# Designing a minibinder against an archaeal TIGR04076 family protein

The target was a TIGR04076 family protein from Archaea, or possibly one domain of it: MYKLILEVTQVPKKCAAGYKIGDKIVIEDPKIMLNESTNVCLYALSSLMPYLTPLSRELMKDDWMSNVTELSCQDPSDAVRFRVTRVKSTP

The starting design, and first template, was a 66-residue minibinder: MRIILIPNKDGILNIIVIKEDGEEFTVILRPSKRFGYADIIDPDGKIYEVPRYEMYSKLNEIINRQ

Predicted structure:
């Protein structure tokens, strides 16, 4: 399994969740690690959820998802963007 | 290669692919009107209607042959 680190790299002019560049959301599926994370926007979580679980798993090197490095929430013209880093979890 | 995922309303996903030479292309994944199917739109605008259980395999094919 892979730990996901979502780091805010872009914030919209009006961000209801109050994100700042550099804020992190850390996910060890099925948990959001609250002690390593900032506030989690419900709408960002909802829109990204289908892709967070696949990204947390072992991916074959030729799987297109292995090349995903950035996630945006809805509305790409004025949206929060996250750089995604996959870190292999050790027991 | 780098991929940016931009989900949009109504289950539409924009997949932006940035090649190592800087060339960009977009593949769109969206629900099909047929139950149990998805549409994949390649960079040339061609629409592939596939069963949902085949959509990631078809996405791999389309993205990797660009």
């Amino acid at each position: 399994m892979y730990k996901l680190i979502l780091e805010v790299t872009q914030v919209p002019k009006k961000c209801a969740a109050g994100y700042k560049i550099g804020d992190k959301i850390v996910i060890e599926d099925p948990k959001i690690m609250l002690n390593e994370s900032t506030n989690v926007c419900l709408y960002a979580l909802s829109s990204l959820m289908p892709y967070l679980t696949p990204l947390s798993r072992e991916l074959m090197k030729d799987d297109w998802m292995s090349n995903v490095t950035e996630l945006s929430c809805q509305d790409p013209s004025d949206a929060v963007r996250f750089r995604v880093t996959r870190v292999k979890s050790t027991p | 290669m780098r991929i940016i995922l931009i989900p949009n309303k109504d289950g539409i996903l924009n997949i932006i692919v940035i090649k190592e030479d800087g060339e960009e292309f977009t593949v769109i994944l969206r629900p099909s009107k047929r139950f149990g199917y998805a549409d994949i739109i390649d960079p040339d605008g061609k629409i592939y209607e596939v069963p949902r259980y085949e959509m990631y395999s078809k996405l791999n094919e389309i993205i990797n042959r660009q």

Every structure and binding outcome described here was predicted by computer, not measured.

## The binder's first strand and its neighbors

Round 1 made the binder substitution Met1→Lys, and the edited binder was predicted to bind about as strongly as before. Both side chains rested against target Asn67 from the binder's N-terminal loop, suggesting that either long, flexible chain could supply this contact. The template kept Met1.

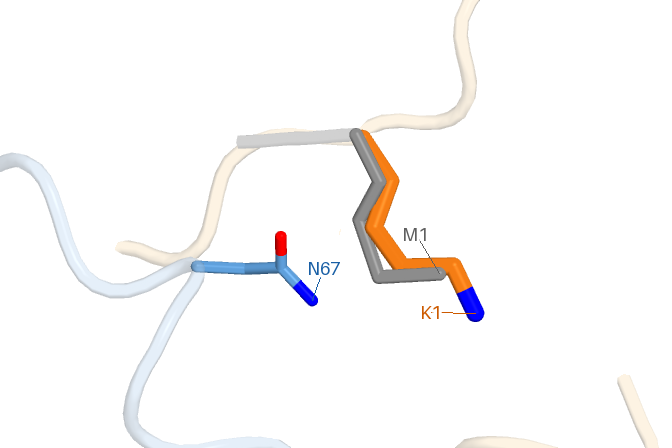
Binder Met1→Lys beside target Asn67, with the old side chain in gray, the new one in orange and the target residue in blue. Only one of the repeated predictions is pictured each time, with dashes for its possible hydrogen bonds; the text goes by what most predictions agree on, which may be fewer bonds.

Round 2 tried Ile3→Trp, which the prediction suggested would weaken binding. Binder Ile3 had nestled against target Trp64, Asn67 and Val68, while its backbone hydrogen-bonded to that of target Asn67, Thr69 and Glu70. With tryptophan, the binder could not be placed reliably, perhaps because the large ring crowded this backbone pairing.

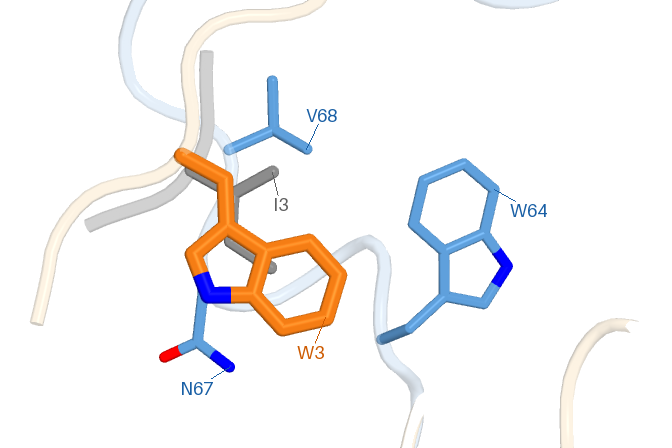
Binder Ile3→Trp with target Trp64, Asn67 and Val68.

Round 3's Ile4→Lys/Leu13→Met was computed to be affinity-reducing. Binder Ile4 had touched target Glu70, and Leu13, on the binder's second strand, had met target Tyr51. Lysine could in principle pair with the glutamate, but no convincing complex emerged, and neither substitution could be blamed alone.

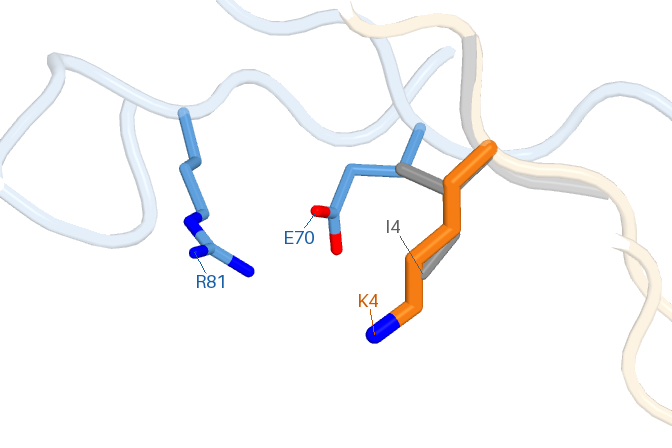
Binder Ile4→Lys with target Glu70 and Arg81.

Per the model, round 4's Ile3→Val probably lowered affinity. Valine is just one carbon smaller than isoleucine, yet the binding mode became uncertain. Together with the tryptophan result, this suggested that the space between target Trp64, Asn67 and Val68 called for a close fit.

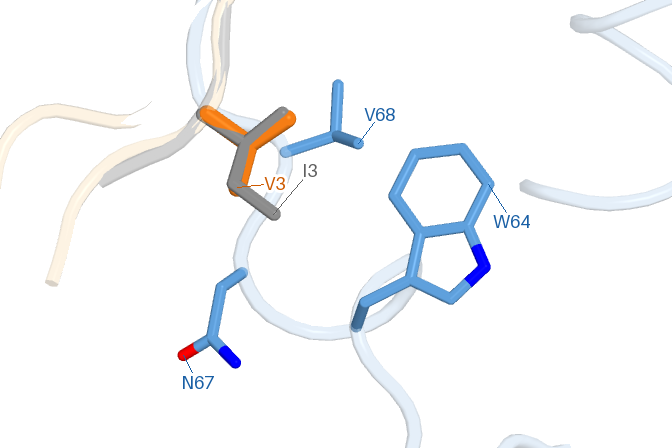
Binder Ile3→Val with target Trp64, Asn67 and Val68.

With Arg2→Gln/Ile4→Asn in round 5, the binder was expected to bind less strongly. On its first strand, Arg2 had only grazed target Asn67 and Thr69, while Ile4 lay against target Glu70. The variant had no dependable placement. Asparagine's low preference for strands may have contributed, though the two effects could not be separated.

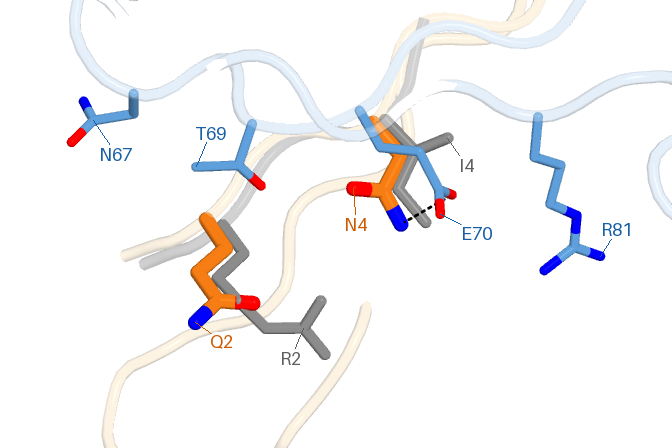
Binder Arg2→Gln/Ile4→Asn with target Asn67, Thr69, Glu70 and Arg81.

For Pro7→Lys in round 6, the forecast was weaker binding. Binder Pro7, farther along the first strand, had sat against Ser47 and Leu48 on a target helix. No clear bound arrangement remained, plausibly because a long, charged chain was a poor substitute for a compact, nonpolar ring.

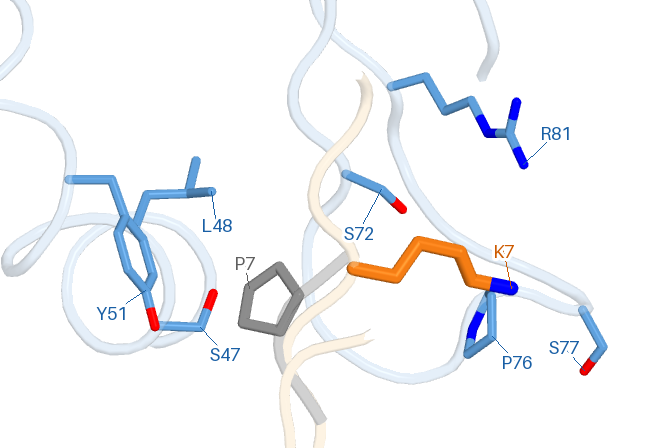
Binder Pro7→Lys, overlaid on the template's pose, with target Ser47, Leu48, Tyr51, Ser72, Pro76, Ser77 and Arg81.

## Around target Tyr51 and Trp64

Round 7 introduced Leu13→Thr/Leu59→Tyr, a pair predicted to reduce affinity. Binder Leu13 had covered target Tyr51, and Leu59, on the binder's helix, had leaned on target Trp64. The variant's position was unresolved. Leucines may suit these aromatic rings better than a small polar threonine or a bulky tyrosine, but either substitution could have caused the decline.

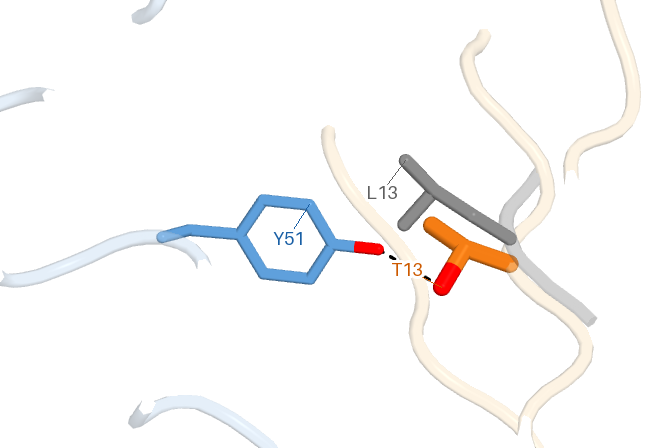
Binder Leu13→Thr with target Tyr51.

Given Met1→His/Asn60→Trp in round 8, the binder was modelled as binding about equally well. Binder His1 kept the contact with target Asn67. On the binder's helix, Asn60 had touched target Trp64 and hydrogen-bonded to its backbone; Trp60 lay against target Asp62 and Trp64 and bonded to the Asp62 backbone instead.

Elsewhere, binder Pro7 reached target Tyr51, but binder Ile63 left target Trp64 and binder Asn64 lost its hydrogen bond to the target's Asp62 backbone. Gains and losses may have cancelled out, and the template stayed unchanged.

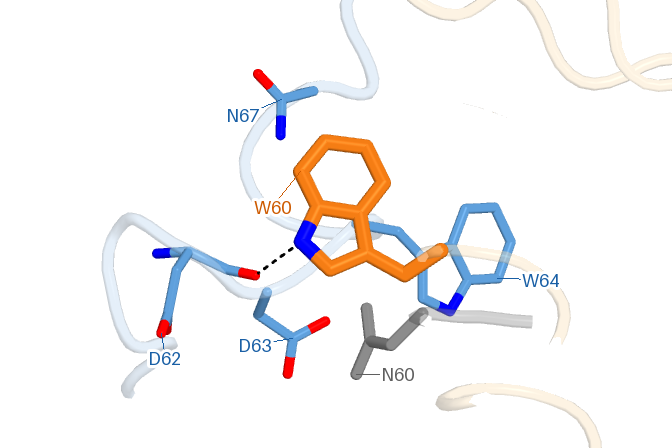
Binder Asn60→Trp with target Asp62, Asp63, Trp64 and Asn67.

Round 9 tested Tyr56→Ile/Asn60→Glu, and the prediction pointed to weaker binding. Both original residues had met target Trp64 from the binder's helix, and the variant gave no trustworthy complex. Losing an aromatic ring could have mattered, as could bringing a negative charge near target Asp62 and Asp63.

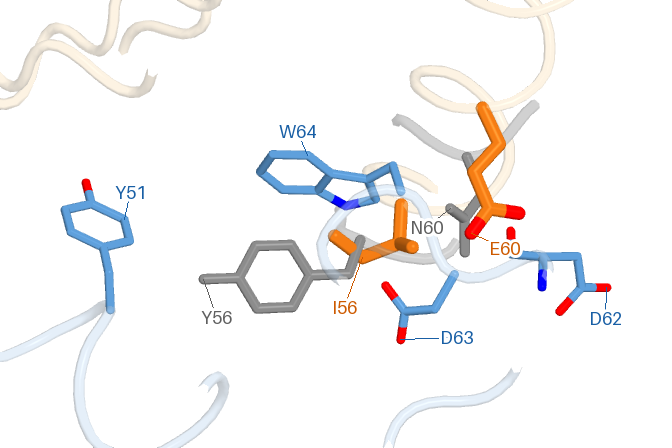
Binder Tyr56→Ile/Asn60→Glu with target Tyr51, Asp62, Asp63 and Trp64.

Round 10's Ile4→Leu/Ile15→Val was computed to be affinity-enhancing. Binder Leu4 kept the contact with target Glu70 and added target Leu71, while Val15, on the binder's second strand, still met target Trp64. Binder Asn64 lost its bond to the target's Asp62 backbone. The added nonpolar contact may have helped, although neither substitution was tested alone. Both entered the template.

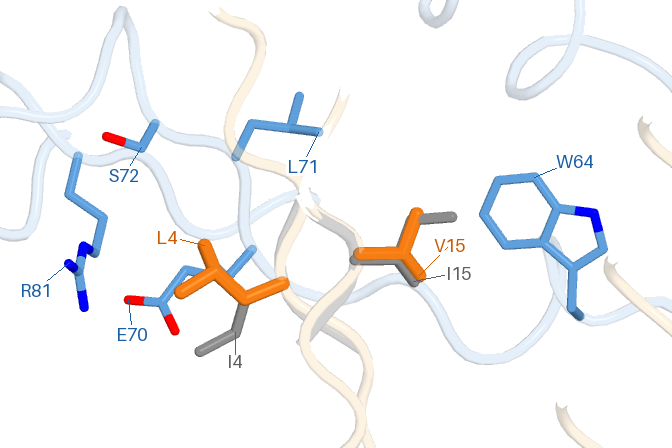
Binder Ile4→Leu/Ile15→Val with target Trp64, Glu70, Leu71, Ser72 and Arg81.

## Across the binder's strands

According to the model, Arg2→Phe in round 11 probably lowered affinity sharply against the new template. Binder Arg2 had merely brushed target Asn67 and Thr69, yet with phenylalanine the binder could no longer be placed with confidence. Such light contacts did not explain so large a loss.

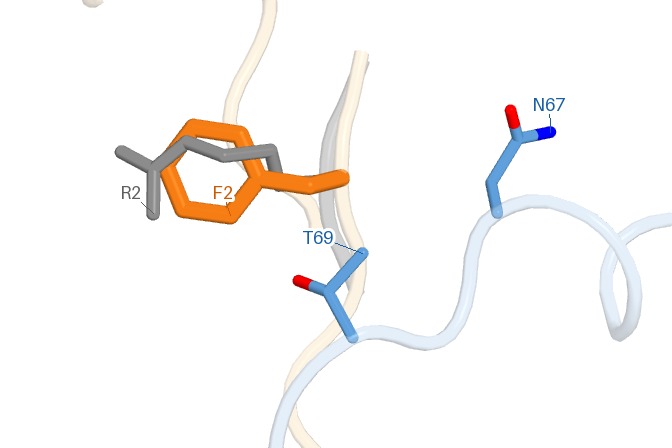
Binder Arg2→Phe with target Asn67 and Thr69.

With Ile3→Arg/Leu5→Met in round 12, the binder was predicted to bind far less strongly. Like Ile3, binder Leu5 had combined side-chain packing with backbone pairing: it touched target Tyr51, Trp64, Val68 and Leu71 and hydrogen-bonded to target Glu70 and Ser72. No reliable complex remained. A charge in this largely nonpolar patch was a plausible cause, though methionine's share was unknown.

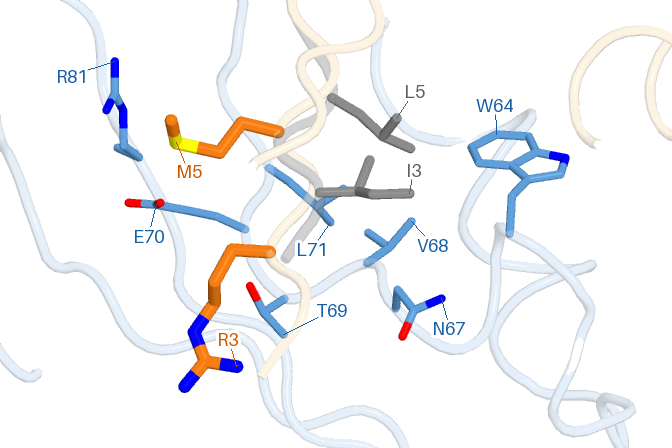
Binder Ile3→Arg/Leu5→Met, overlaid on the template's pose, with target Trp64, Asn67, Val68, Thr69, Glu70, Leu71 and Arg81.

For Asn8→Leu/Val15→Leu in round 13, the forecast was stronger binding. On the binder's first strand, Asn8 had hydrogen-bonded to the backbone of target Asp75, whereas Leu8 only skimmed target Gln74. Binder Leu15 stayed against target Trp64.

Binder Ile6 also traded its contact with target Ser72 for Gln74 and Pro76, and binder Asn64 regained its bond to the target's Asp62 backbone. The pair may have seated the binder better, and both substitutions were carried forward.

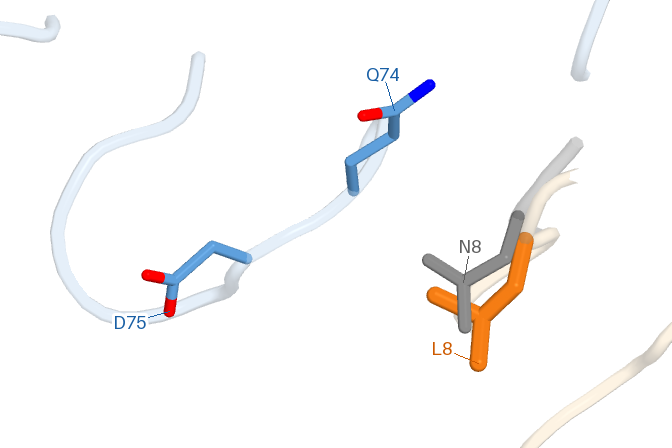
Binder Asn8→Leu with target Gln74 and Asp75.

Round 14's Phe25→Leu was predicted to enhance affinity. Neither residue at this position, on the binder's third strand, made a lasting contact with the target. However, binder Tyr56 gained packing and a hydrogen bond with target Asp63, so repacking within the binder may have adjusted its helix. Leu25 joined the template.

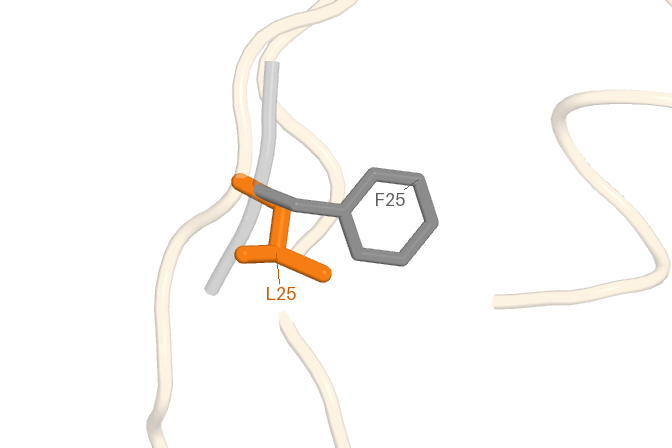
Binder Phe25→Leu, with no target residue near enough to be drawn.

## Along target Asp62 to Leu71

Per the model, round 15's Ile3→Thr/Leu4→Arg probably lowered affinity by a wide margin. Binder Thr3 retained the backbone bonds and touched target Val68, but no longer packed against target Trp64 or Asn67. Binder Arg4 formed a salt bridge with target Glu70, yet gave up target Leu71 and put its positive charge close to target Arg81.

Binder Ile6 also lost target Pro76, and binder Asn60 lost a hydrogen bond to the target's Asp62 backbone. The salt bridge apparently could not make up for these costs.

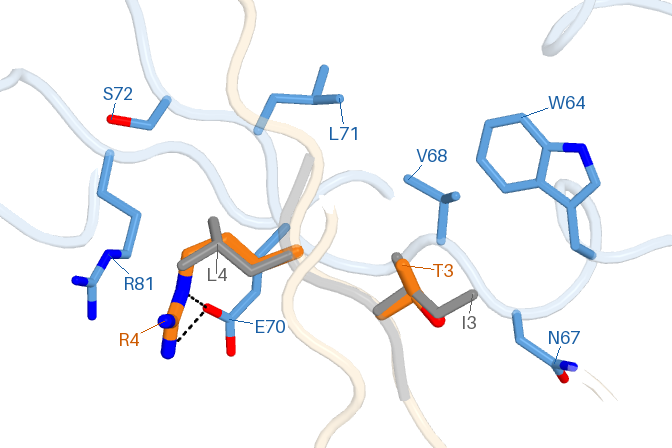
Binder Ile3→Thr/Leu4→Arg with target Trp64, Asn67, Val68, Glu70, Leu71, Ser72 and Arg81.

With Arg2→Met/Asn60→Gln in round 16, the binder was expected to bind much less strongly. In this template, binder Arg2 rested on target Thr69, which Met2 hardly reached. Binder Gln60 kept the hydrogen bonds to the target's Asp62 and Trp64 backbone and added contact with target Asp63, but binder Asn64 lost its own bond to target Asp62. These modest shifts did not fully explain the drop, and neither substitution was kept.

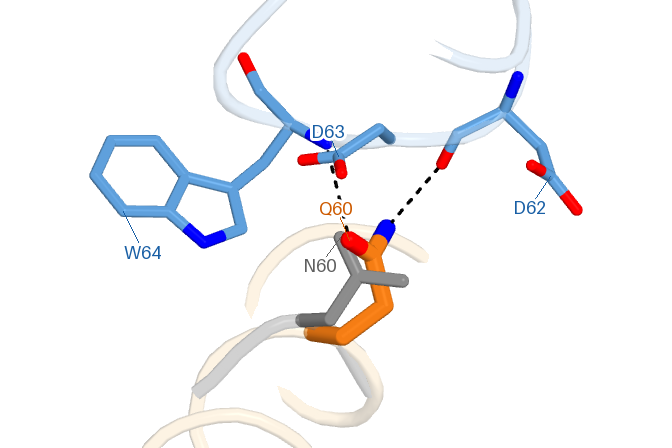
Binder Asn60→Gln with target Asp62, Asp63 and Trp64.

## The interface as a whole

The best design came from round 14 and was predicted to bind far better than the start. It carried Ile4→Leu/Asn8→Leu/Ile15→Leu/Phe25→Leu: MRILLIPLKDGILNLIVIKEDGEELTVILRPSKRFGYADIIDPDGKIYEVPRYEMYSKLNEIINRQ

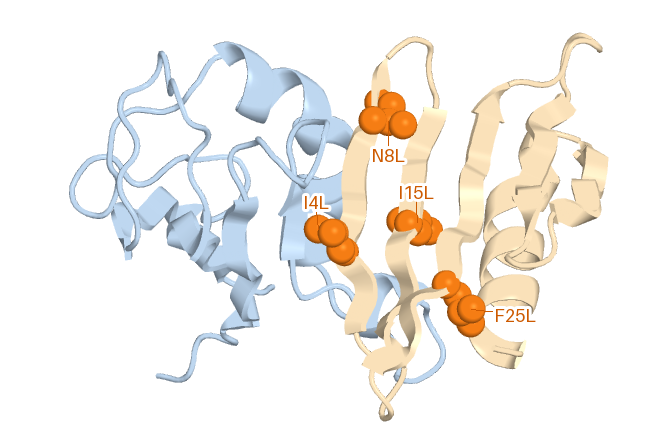
The final complex, with the target in pale blue, the binder in pale orange and side chains that differ from the start as orange spheres.

The predictions favored a binder strand pairing with the target's backbone between Asn67 and Ser72, with nonpolar Ile3 and Leu5 at the center of the interface. Position 3 seemed to need isoleucine's particular shape, since both a larger and a smaller residue fared worse. The favored strand also placed Leu4 against target Leu71, Ile6 and Leu8 against target Gln74, and compact Pro7 against target Ser47, Leu48 and Tyr51.

The other hub was target Trp64, surrounded by binder Leu15, Tyr56, Leu59 and Ile63, while binder Leu13 covered target Tyr51. Around this mostly nonpolar packing, binder Tyr56, Asn60 and Asn64 supplied hydrogen bonds to the target's Asp62–Trp64 stretch. Binder position 1 tolerated the changes tried, and position 25 preferred leucine to phenylalanine despite making no steady contact.

The predictions argued against replacing binder Arg2 or Ile3, or putting lysine at position 7. More tentatively, because the evidence came from paired substitutions, they disfavored polar or positively charged side chains at binder position 4 and a negative charge at position 60.